# Antibody Fv mutations against a Helicobacter Spx/MgsR family regulator

A surface rich in lysine poses a double problem for a binder: each side chain ends in a positive charge that needs water or a polar partner, while its hydrocarbon stem favors nonpolar cover. The site studied here, on an Spx/MgsR family transcriptional regulator from Helicobacter, presented such lysines among small polar and hydrophobic residues in helices and loops. All structures and changes in binding described below were computed, and none was measured.

Target sequence: MKKCAKIYGIRNCGSVQKALKFLELANVRYDFIDFKLNPPSQADITRWCEIFGIESLLNSKGMTYKKLGLGKQNLNLEDKLKQIEQHPTLIKRPIIEIYETLDTKQPKEFLIGFDETKYKATFSDS

Starting Fv: VH: QVQLQQSGAELVRPGTSVKMSCKAAGYSFDDYWLGWIKQRPGHGLEWIGDIEPFDGITNYNEKFKVKATLTADTSSVTAYMQLSSLTSEDSAIYYCTRYEKSALKYWGQGTLVTVSA VL: DIVMTQSPSSLAMSVGQKVTLSCKSSQSLYDKNWNEDLLAWYQQKPGQSPKMLVYFASTRASGVPDRFIGSGSGTDFTLTISSVQAEDLADYFCQQDYGPSTTFGAGTKLELK

Modelled complex:
């Protein structure tokens, strides 16, 4: 059974390119969804926040987080989600939603960021 | 292989504006913040501001917030800085830089601006 | 803004001597999210653009000779040149990038006797 994926991010980002290269070498069928062309909706961001948690979703090791000074503000959850909607580069990338087939409406697994060990464990059966 | 090629020297009159360019090569332009640095003769390095080319987020040194305007054009892979209402205090070398790991790893060759009556 | 204080302002040394340059910040430069001190050192030779020597306080940039050693943490940082060479004649700047703003020290001019 071949897993299918939706991978979200910014195509030129190094971690996204590593993820795309891994999926290609593993023969995983995927759709890439570019934040530049298809910015995530508030519903997407809320869904990912529920899955990963806000602290995992925010790219707090990123330049945008630091340059906006977000670590020095006492932002509540609602404020953080609003910041992410305004500035998609705050989202830790890639986000991967994994499906059993292309027709499956609900993903069965989720990944955030690039971690070769986790990717190998997740896609080794493919 | 990362290169930041800046536009040539400018000789301009007080009260005018100047727009300089920084053409990037050898890397993914949208993925990195760029910074702009001023250096006057006998003075140190002074940060003007930063820009993220992905969606044009800018962050300015308050001293330069009225003086400088930063833009980026991802289709031409070029960042720009415009300096307005030029005075003799604006005569300097201006560098564009690229951040990596929160440090200024790559520097353009500089653009000399001379403001002369 | 975070004030960066460099000392000495200038220094004259002979080839082979050990040089220690100081950089002090007005507040800690340790970033919990990066797990690093956000302090870099730059060399600028006459007529050239600055060149990064050290980032994260102590990580030497690629291609920089082993004689350049960054150290320190928090508010106190040091660049050591273990055995000065003739080509090390330059201005040396420290820079913080802790917050949204970045600032440089005033620099240390290294001259050879």
């Amino acid at each position: 059974m071949k897993k299918c994926a939706k991978i979200y991010g910014i195509r030129n980002c190094g971690s996204v390119q590593k993820a795309l290269k891994f999926l290609e070498l593993a023969n995983v069928r995927y759709d890439f969804i570019d934040f530049k062309l298809n910015p995530p909706s508030q519903a997407d961001i809320t869904r990912w926040c529920e899955i990963f948690g806000i602290e995992s979703l925010l790219n707090s090791k990123g330049m945008t987080y630091k340059k906006l000074g977000l670590g020095k503000q006492n932002l509540n959850l609602e404020d953080k989600l609003k910041q992410i909607e305004q500035h998609p580069t705050l989202i830790k990338r890639p986000i991967i939603e994994i499906y059993e087939t292309l027709d499956t409406k609900q993903p069965k697994e989720f990944l955030i960021g690039f971690d070769e060990t986790k990717y190998k464990a997740t896609f080794s059966d493919s | 292989q990362v290169q930041l090629q800046q536009s040539g020297a400018e000789l301009v009159r007080p009260g005018t504006s100047v727009k300089m360019s920084c053409k990037a090569a050898g890397y993914s332009f949208d993925d990195y913040w760029l910074g702009w640095i001023k250096q006057r003769p006998g003075h140190g390095l002074e940060w003007i501001g930063d820009i993220e080319p992905f969606d044009g987020i800018t962050n300015y040194n308050e001293k330069f917030k009225v003086k400088a305007t930063l833009t980026a054009d991802t289709s031409s892979v070029t960042a720009y800085m415009q300096l307005s209402s030029l005075t003799s205090e604006d005569s300097a070398i201006y560098y564009c830089t690229r951040y990596e790991k929160s440090a200024l790893k790559y520097w353009g060759q500089g653009t000399l601006v001379t403001v002369s009556a | 803004d975070i004030v960066m204080t460099q000392s000495p302002s200038s220094l004259a040394m002979s080839v082979g001597q050990k040089v220690t340059l100081s950089c002090k910040s007005s507040q800690s430069l340790y970033d919990k999210n990066w797990n690093e001190d956000l302090l870099a050192w730059y060399q600028q030779k006459p007529g050239q653009s600055p060149k990064m020597l050290v980032y994260f306080a102590s990580t030497r940039a690629s291609g920089v000779p082993d004689r350049f050693i960054g150290s320190g943490s928090g508010t106190d940082f040091t660049l050591t040149i273990s055995s000065v060479q003739a080509e090390d004649l330059a201005d040396y700047f420290c820079q913080q990038d802790y917050g949204p703003s970045t600032t440089f020290g005033a620099g240390t001019k290294l001259e050879l006797k």

Numbering runs sequentially along each chain rather than following an antibody scheme. Binder residues carry the prefix VH or VL, and residues without a prefix belong to the target. Each candidate was made from the best design so far, called the baseline, and compared with it.

Candidate 1. VH S28I replaced a CDR-H1 serine that lay against Asn12 and hydrogen-bonded to its backbone. The change was predicted to be neutral for binding and was not kept. Isoleucine still touched Asn12 but could not form the bond, and VH Asp31 lost its contacts with Cys13. The added nonpolar bulk reached no new residue and may merely have offset these losses.

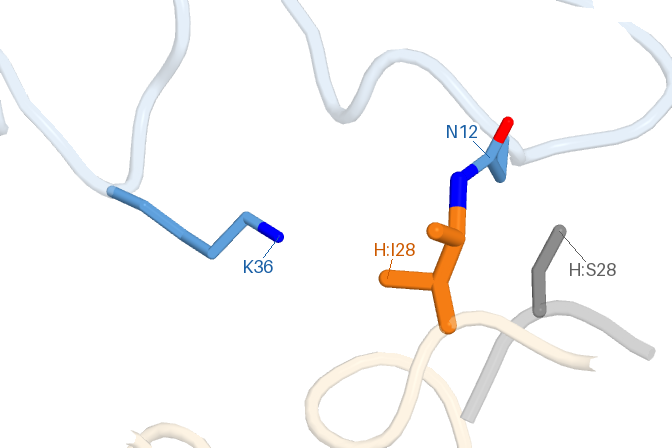
VH S28I near target Asn12 and Lys36, with the old side chain in gray, the new one in orange and target residues in blue. In every panel, a dashed line is a polar contact in that particular model; the text counts only contacts that most of the models share.

Candidate 2. VH Y99S altered a CDR-H3 tyrosine that rested on Met63 and Lys67 and hydrogen-bonded to the latter. It rendered the binder far less potent in the prediction and was discarded. Serine hardly reached either residue, and neighboring contacts with Met63 and Lys66 also disappeared. Tyrosine probably suited this spot because its ring covered the methionine and the lysine stem while it also supplied a polar partner.

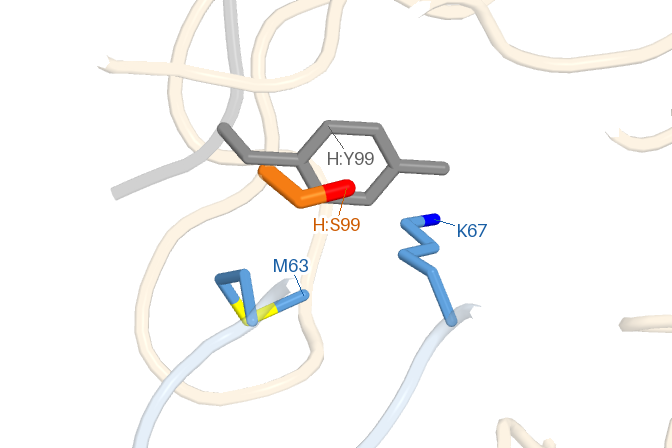
VH Y99S with target Met63 and Lys67.

Candidate 3. VL Y98D put an acid in place of a CDR-L3 tyrosine that leaned on Lys72. The predicted binding verdict was steady, and the baseline stood. Aspartate formed a salt bridge and a backbone hydrogen bond with Lys72, and VL Asp31 paired with Lys66. However, VH Ser102 and the VL Asp97 backbone lost their hydrogen bonds to Lys66, so the gains and losses may have canceled.

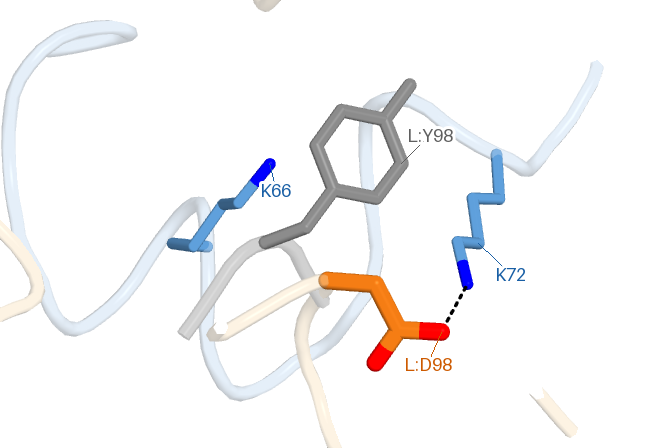
VL Y98D with target Lys66 and Lys72.

Candidate 4. VL Y98G removed the same tyrosine side chain from Lys72 altogether. The change was computed to be neutral and was not adopted. Glycine made almost no contact with Lys72, while the backbone of VL Gly99 gained a hydrogen bond to Lys66. The ring therefore seemed dispensable.

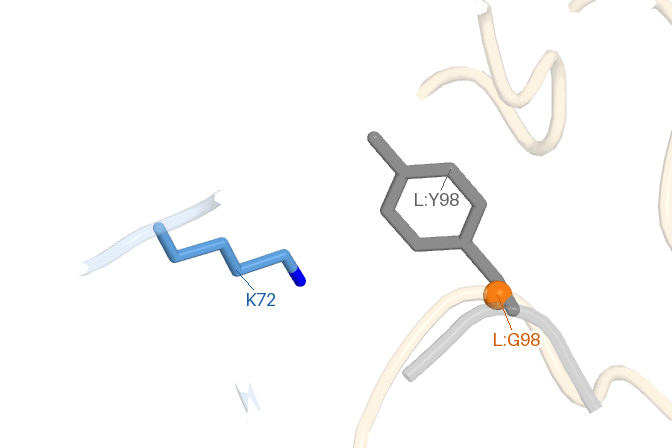
VL Y98G with target Lys72.

Candidate 5. VL Y98L exchanged that tyrosine, still against Lys72, for an aliphatic residue. It rendered the binder more potent in the prediction and entered the baseline. Leucine only grazed Lys66. The VL Gly99 backbone gained a hydrogen bond to Lys72, and the VL Pro100 backbone lost one to Lys67. Leucine may have settled the loop differently from tyrosine, aspartate or glycine, but its own contacts did not explain the gain.

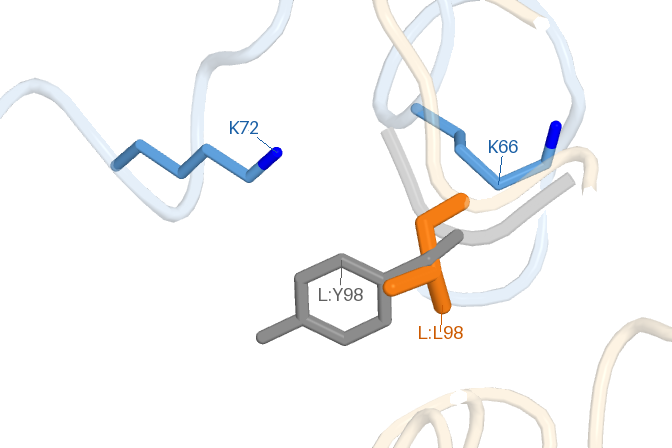
VL Y98L with target Lys66 and Lys72.

Candidate 6. VH S102V replaced a CDR-H3 serine that hydrogen-bonded to Lys66. Predicted binding worsened, and serine was retained. Valine touched Lys66 without bonding to it, and VL Trp34 lost contact with both Met63 and Lys66. Because candidate 3 had lost the same bond at no net cost, disturbance of the tryptophan by the branched side chain may have contributed.

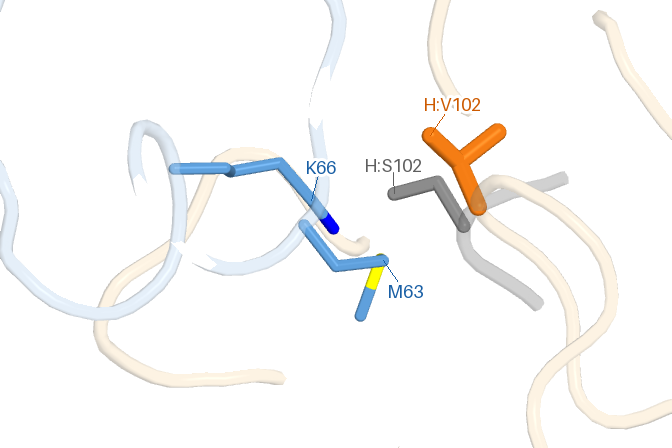
VH S102V with target Met63 and Lys66.

Candidate 7. VH S28F placed an aromatic ring where serine touched and hydrogen-bonded to Asn12. The change was predicted to help binding and was carried forward. Phenylalanine spread across Asn12, Cys13, Gly14 and Gln17, although VH Glu52 lost its hydrogen bonds to Thr64 and Thr89. The broad ring apparently covered a surface that isoleucine had not reached, helped by the absence of a side chain on Gly14.

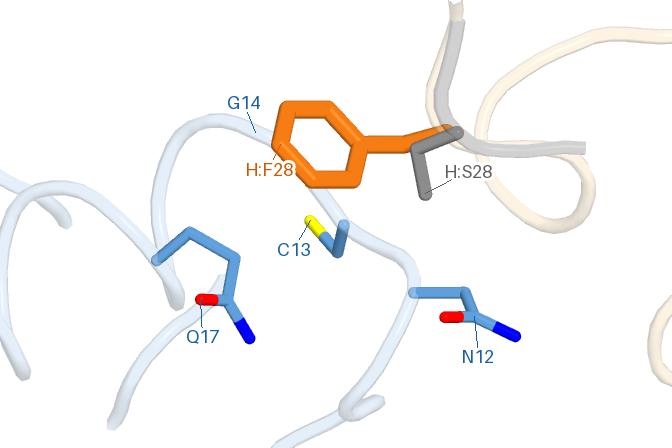
VH S28F with target Asn12, Cys13, Gly14 and Gln17, showing the old binder laid onto the new pose.

Candidate 8. VL T102S removed a methyl group from a CDR-L3 threonine that only brushed Lys67. It rendered the binder more potent in the prediction and joined the baseline. Serine was just as marginal a contact, but VH Asp50 now packed against Lys67. The smaller residue may have let this charge pair fit more closely, although the evidence was indirect.

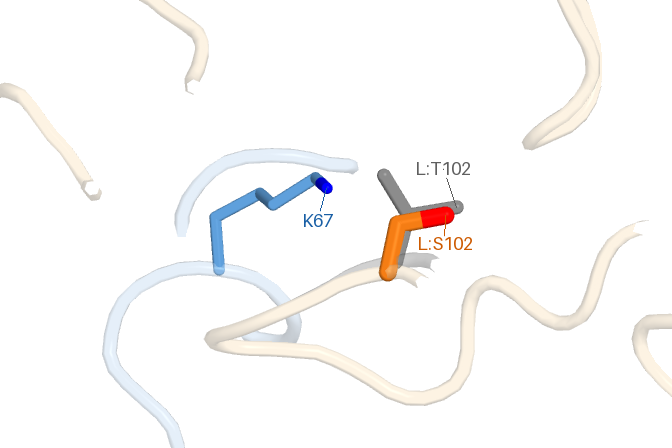
VL T102S with target Lys67.

Candidate 9. VH F28S restored serine in place of the ring lying over Asn12, Cys13, Gly14 and Gln17. The computed verdict was weaker binding, so phenylalanine stayed. Serine regained the hydrogen bond to the Asn12 backbone and touched Cys13, but left Gly14 and Gln17 uncovered. The reversal supported the inference that broad coverage was worth more here than the bond.

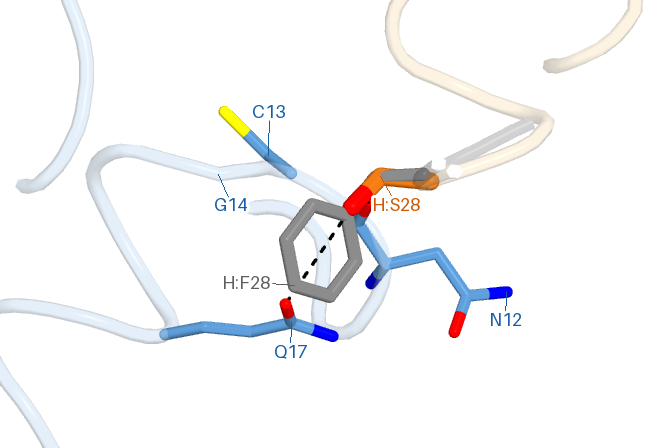
VH F28S with target Asn12, Cys13, Gly14 and Gln17.

Candidate 10. VL D31P changed a CDR-L1 aspartate at the fringe of Lys66. The change was predicted to hurt binding and was dropped. Proline had no consistent target contact, and VL Asn33 switched from packing against Ser60 to bonding with its backbone. With little direct contact lost, plausible causes were a constrained loop backbone or the removal of negative charge near the lysines.

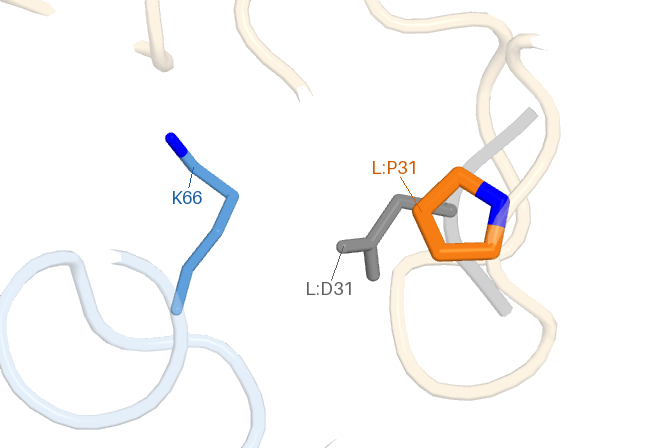
VL D31P with target Lys66.

Candidate 11. VH D31Y enlarged a CDR-H1 aspartate that sat against Cys13 and hydrogen-bonded to the Gly14 backbone. It rendered the binder far less potent in the prediction and was rejected. Tyrosine lay instead against Ile10 and Asn12 and bonded to Asp34, while VH Phe28 came away from Cys13, Gly14 and Gln17. New polar contacts with Lys36 and His87 did not compensate. The compact aspartate had probably anchored the loop in a position that let the phenylalanine pack.

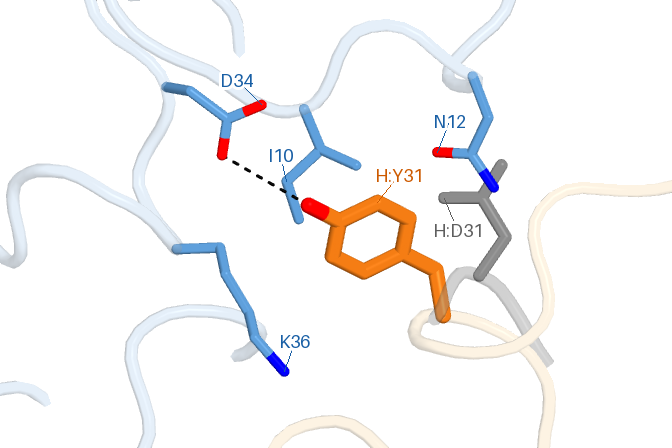
VH D31Y with target Ile10, Asn12, Asp34 and Lys36, showing the old binder laid onto the new pose.

Candidate 12. VL W34F shrank a CDR-L1 ring that covered Lys61, Gly62, Met63 and Lys66. Modelled binding held steady, and the baseline was unchanged. Phenylalanine gave up Gly62 and Met63 but stayed against both lysines, suggesting that a smaller aromatic ring provided enough cover.

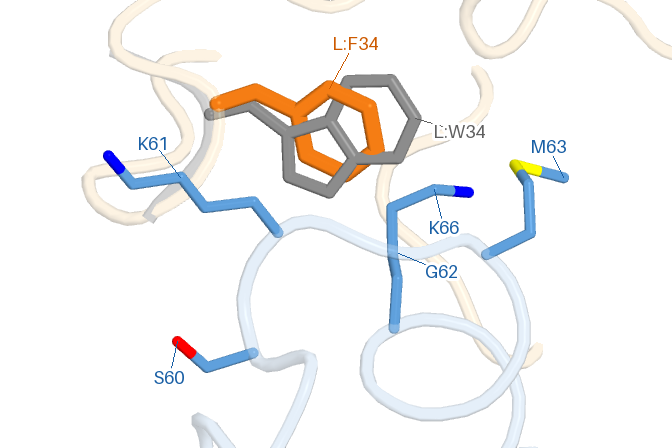
VL W34F with target Ser60, Lys61, Gly62, Met63 and Lys66.

Candidate 13. VH D50L replaced a CDR-H2 aspartate that packed against Lys67 and formed a salt bridge with it. The change was predicted to hurt binding severely and was discarded. Leucine kept the packing but not the bridge, and VH Tyr99 also lost its hydrogen bond to Lys67. This lysine was enclosed by both chains, so removing its polar partners probably left a sheltered charge poorly compensated.

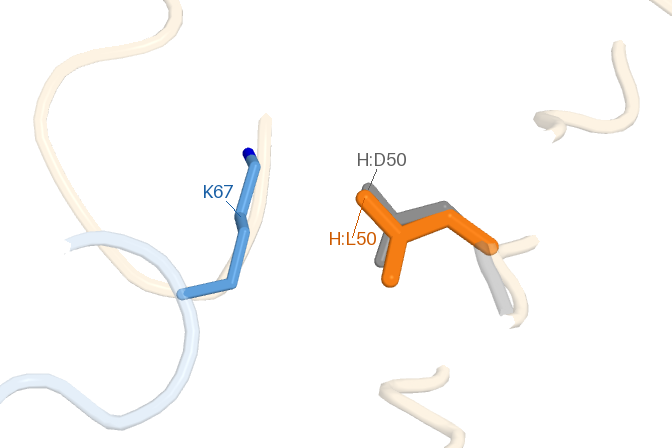
VH D50L with target Lys67.

Candidate 14. VL P100T altered a CDR-L3 proline resting on Lys67 and Gly69. It left the binder neither more nor less potent in the prediction and was not kept. Threonine retained only the Lys67 contact, the VL Gly99 backbone bond moved from Lys72 to Lys66, and VH Ile57 reached Leu68. The loop appeared able to trade contacts at little cost.

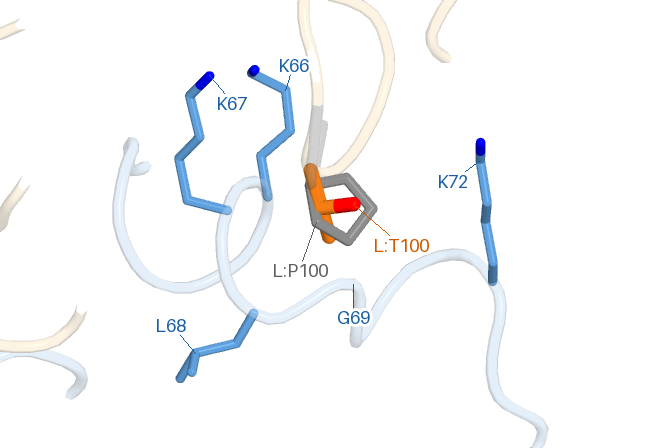
VL P100T with target Lys66, Lys67, Leu68, Gly69 and Lys72.

Candidate 15. VH N59E introduced an acid where a CDR-H2 asparagine hydrogen-bonded to the Lys67 backbone. The predicted verdict was weaker binding, and asparagine remained. Glutamate touched Lys67 but formed neither that bond nor a salt bridge. The asparagine amide had probably donated to the backbone carbonyl, which a carboxylate cannot do.

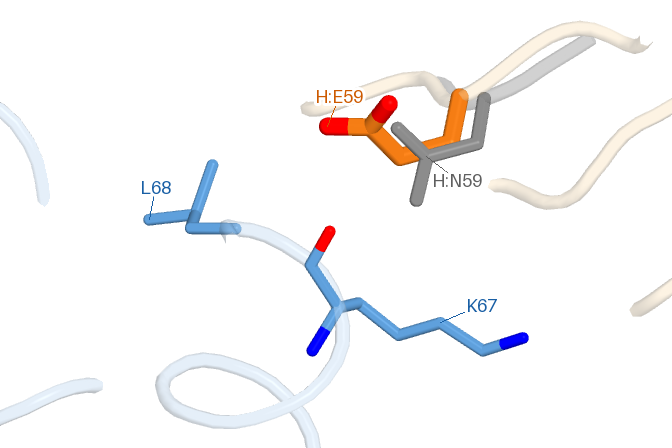
VH N59E with target Lys67 and Leu68.

Candidate 16. VH F54I replaced a CDR-H2 ring that contacted Ile10, Phe35, Lys36, Pro88 and Thr89, at a position whose backbone bonded to Lys36. The change was computed to be neutral and was not adopted. Isoleucine held Ile10, Lys36 and Thr89 but lost Phe35, Pro88 and the backbone bond. This largely hydrophobic patch apparently did not require an aromatic ring.

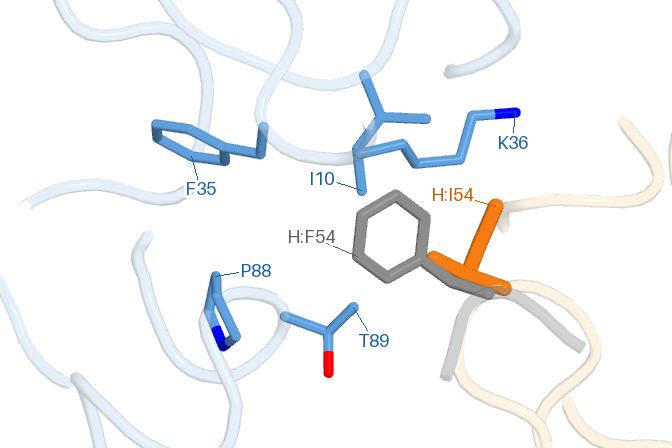
VH F54I with target Ile10, Phe35, Lys36, Pro88 and Thr89.

Candidate 17. VH F54L put leucine in place of the same ring on that patch. It rendered the binder less potent in the prediction and was set aside. Leucine contacted the same residues as isoleucine, but VH Asp30 also lost contact with Ile10. Side-chain shape may have mattered, although such similar contacts did not clearly account for the different outcomes.

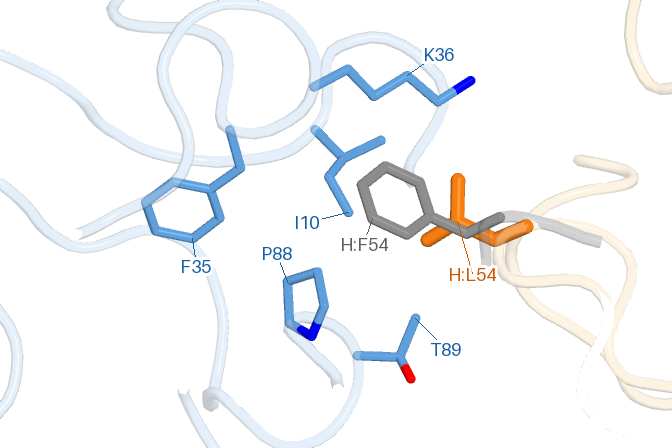
VH F54L with target Ile10, Phe35, Lys36, Pro88 and Thr89.

The best design overall was candidate 8, which combined VH S28F, VL Y98L and VL T102S. It was predicted to bind far better than the starting Fv, and its interface was modelled with confidence.

Final Fv: VH: QVQLQQSGAELVRPGTSVKMSCKAAGYFFDDYWLGWIKQRPGHGLEWIGDIEPFDGITNYNEKFKVKATLTADTSSVTAYMQLSSLTSEDSAIYYCTRYEKSALKYWGQGTLVTVSA VL: DIVMTQSPSSLAMSVGQKVTLSCKSSQSLYDKNWNEDLLAWYQQKPGQSPKMLVYFASTRASGVPDRFIGSGSGTDFTLTISSVQAEDLADYFCQQDLGPSSTFGAGTKLELK

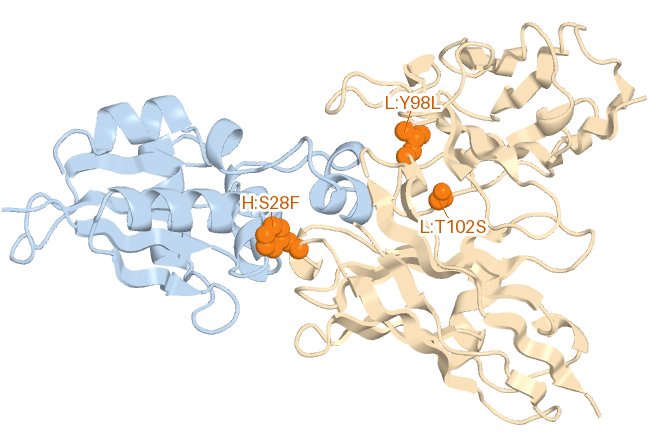
The whole final complex, with the target in pale blue, the binder in pale orange and side chains that differ from the start as orange spheres.

Taken together, the predictions favored enclosing Lys67 with both polar partners and nonpolar cover: an acid at VH 50, a tyrosine at VH 99 that also covered Met63, and a hydrogen-bond donor at VH 59 for the lysine backbone. VH Trp33 and VL Asp97 completed this arrangement but were not varied. Near Lys66, a small hydroxyl residue was preferred at VH 102, and either tryptophan or phenylalanine served at VL 34. The surface from Asn12 to Gln17 favored a broad ring at VH 28 alongside a compact aspartate at VH 31, while the patch around Ile10 accepted phenylalanine or isoleucine at VH 54. Leucine at VL 98 and serine at VL 102 were favored, apparently for indirect reasons.

The predictions argued most strongly against removing the charge at VH 50, shrinking VH 99 or adding a bulky ring at VH 31. They also disfavored proline at VL 31, valine at VH 102 and leucine at VH 54. Despite the abundance of lysines, added acids brought no predicted benefit at VL 98 and a penalty at VH 59.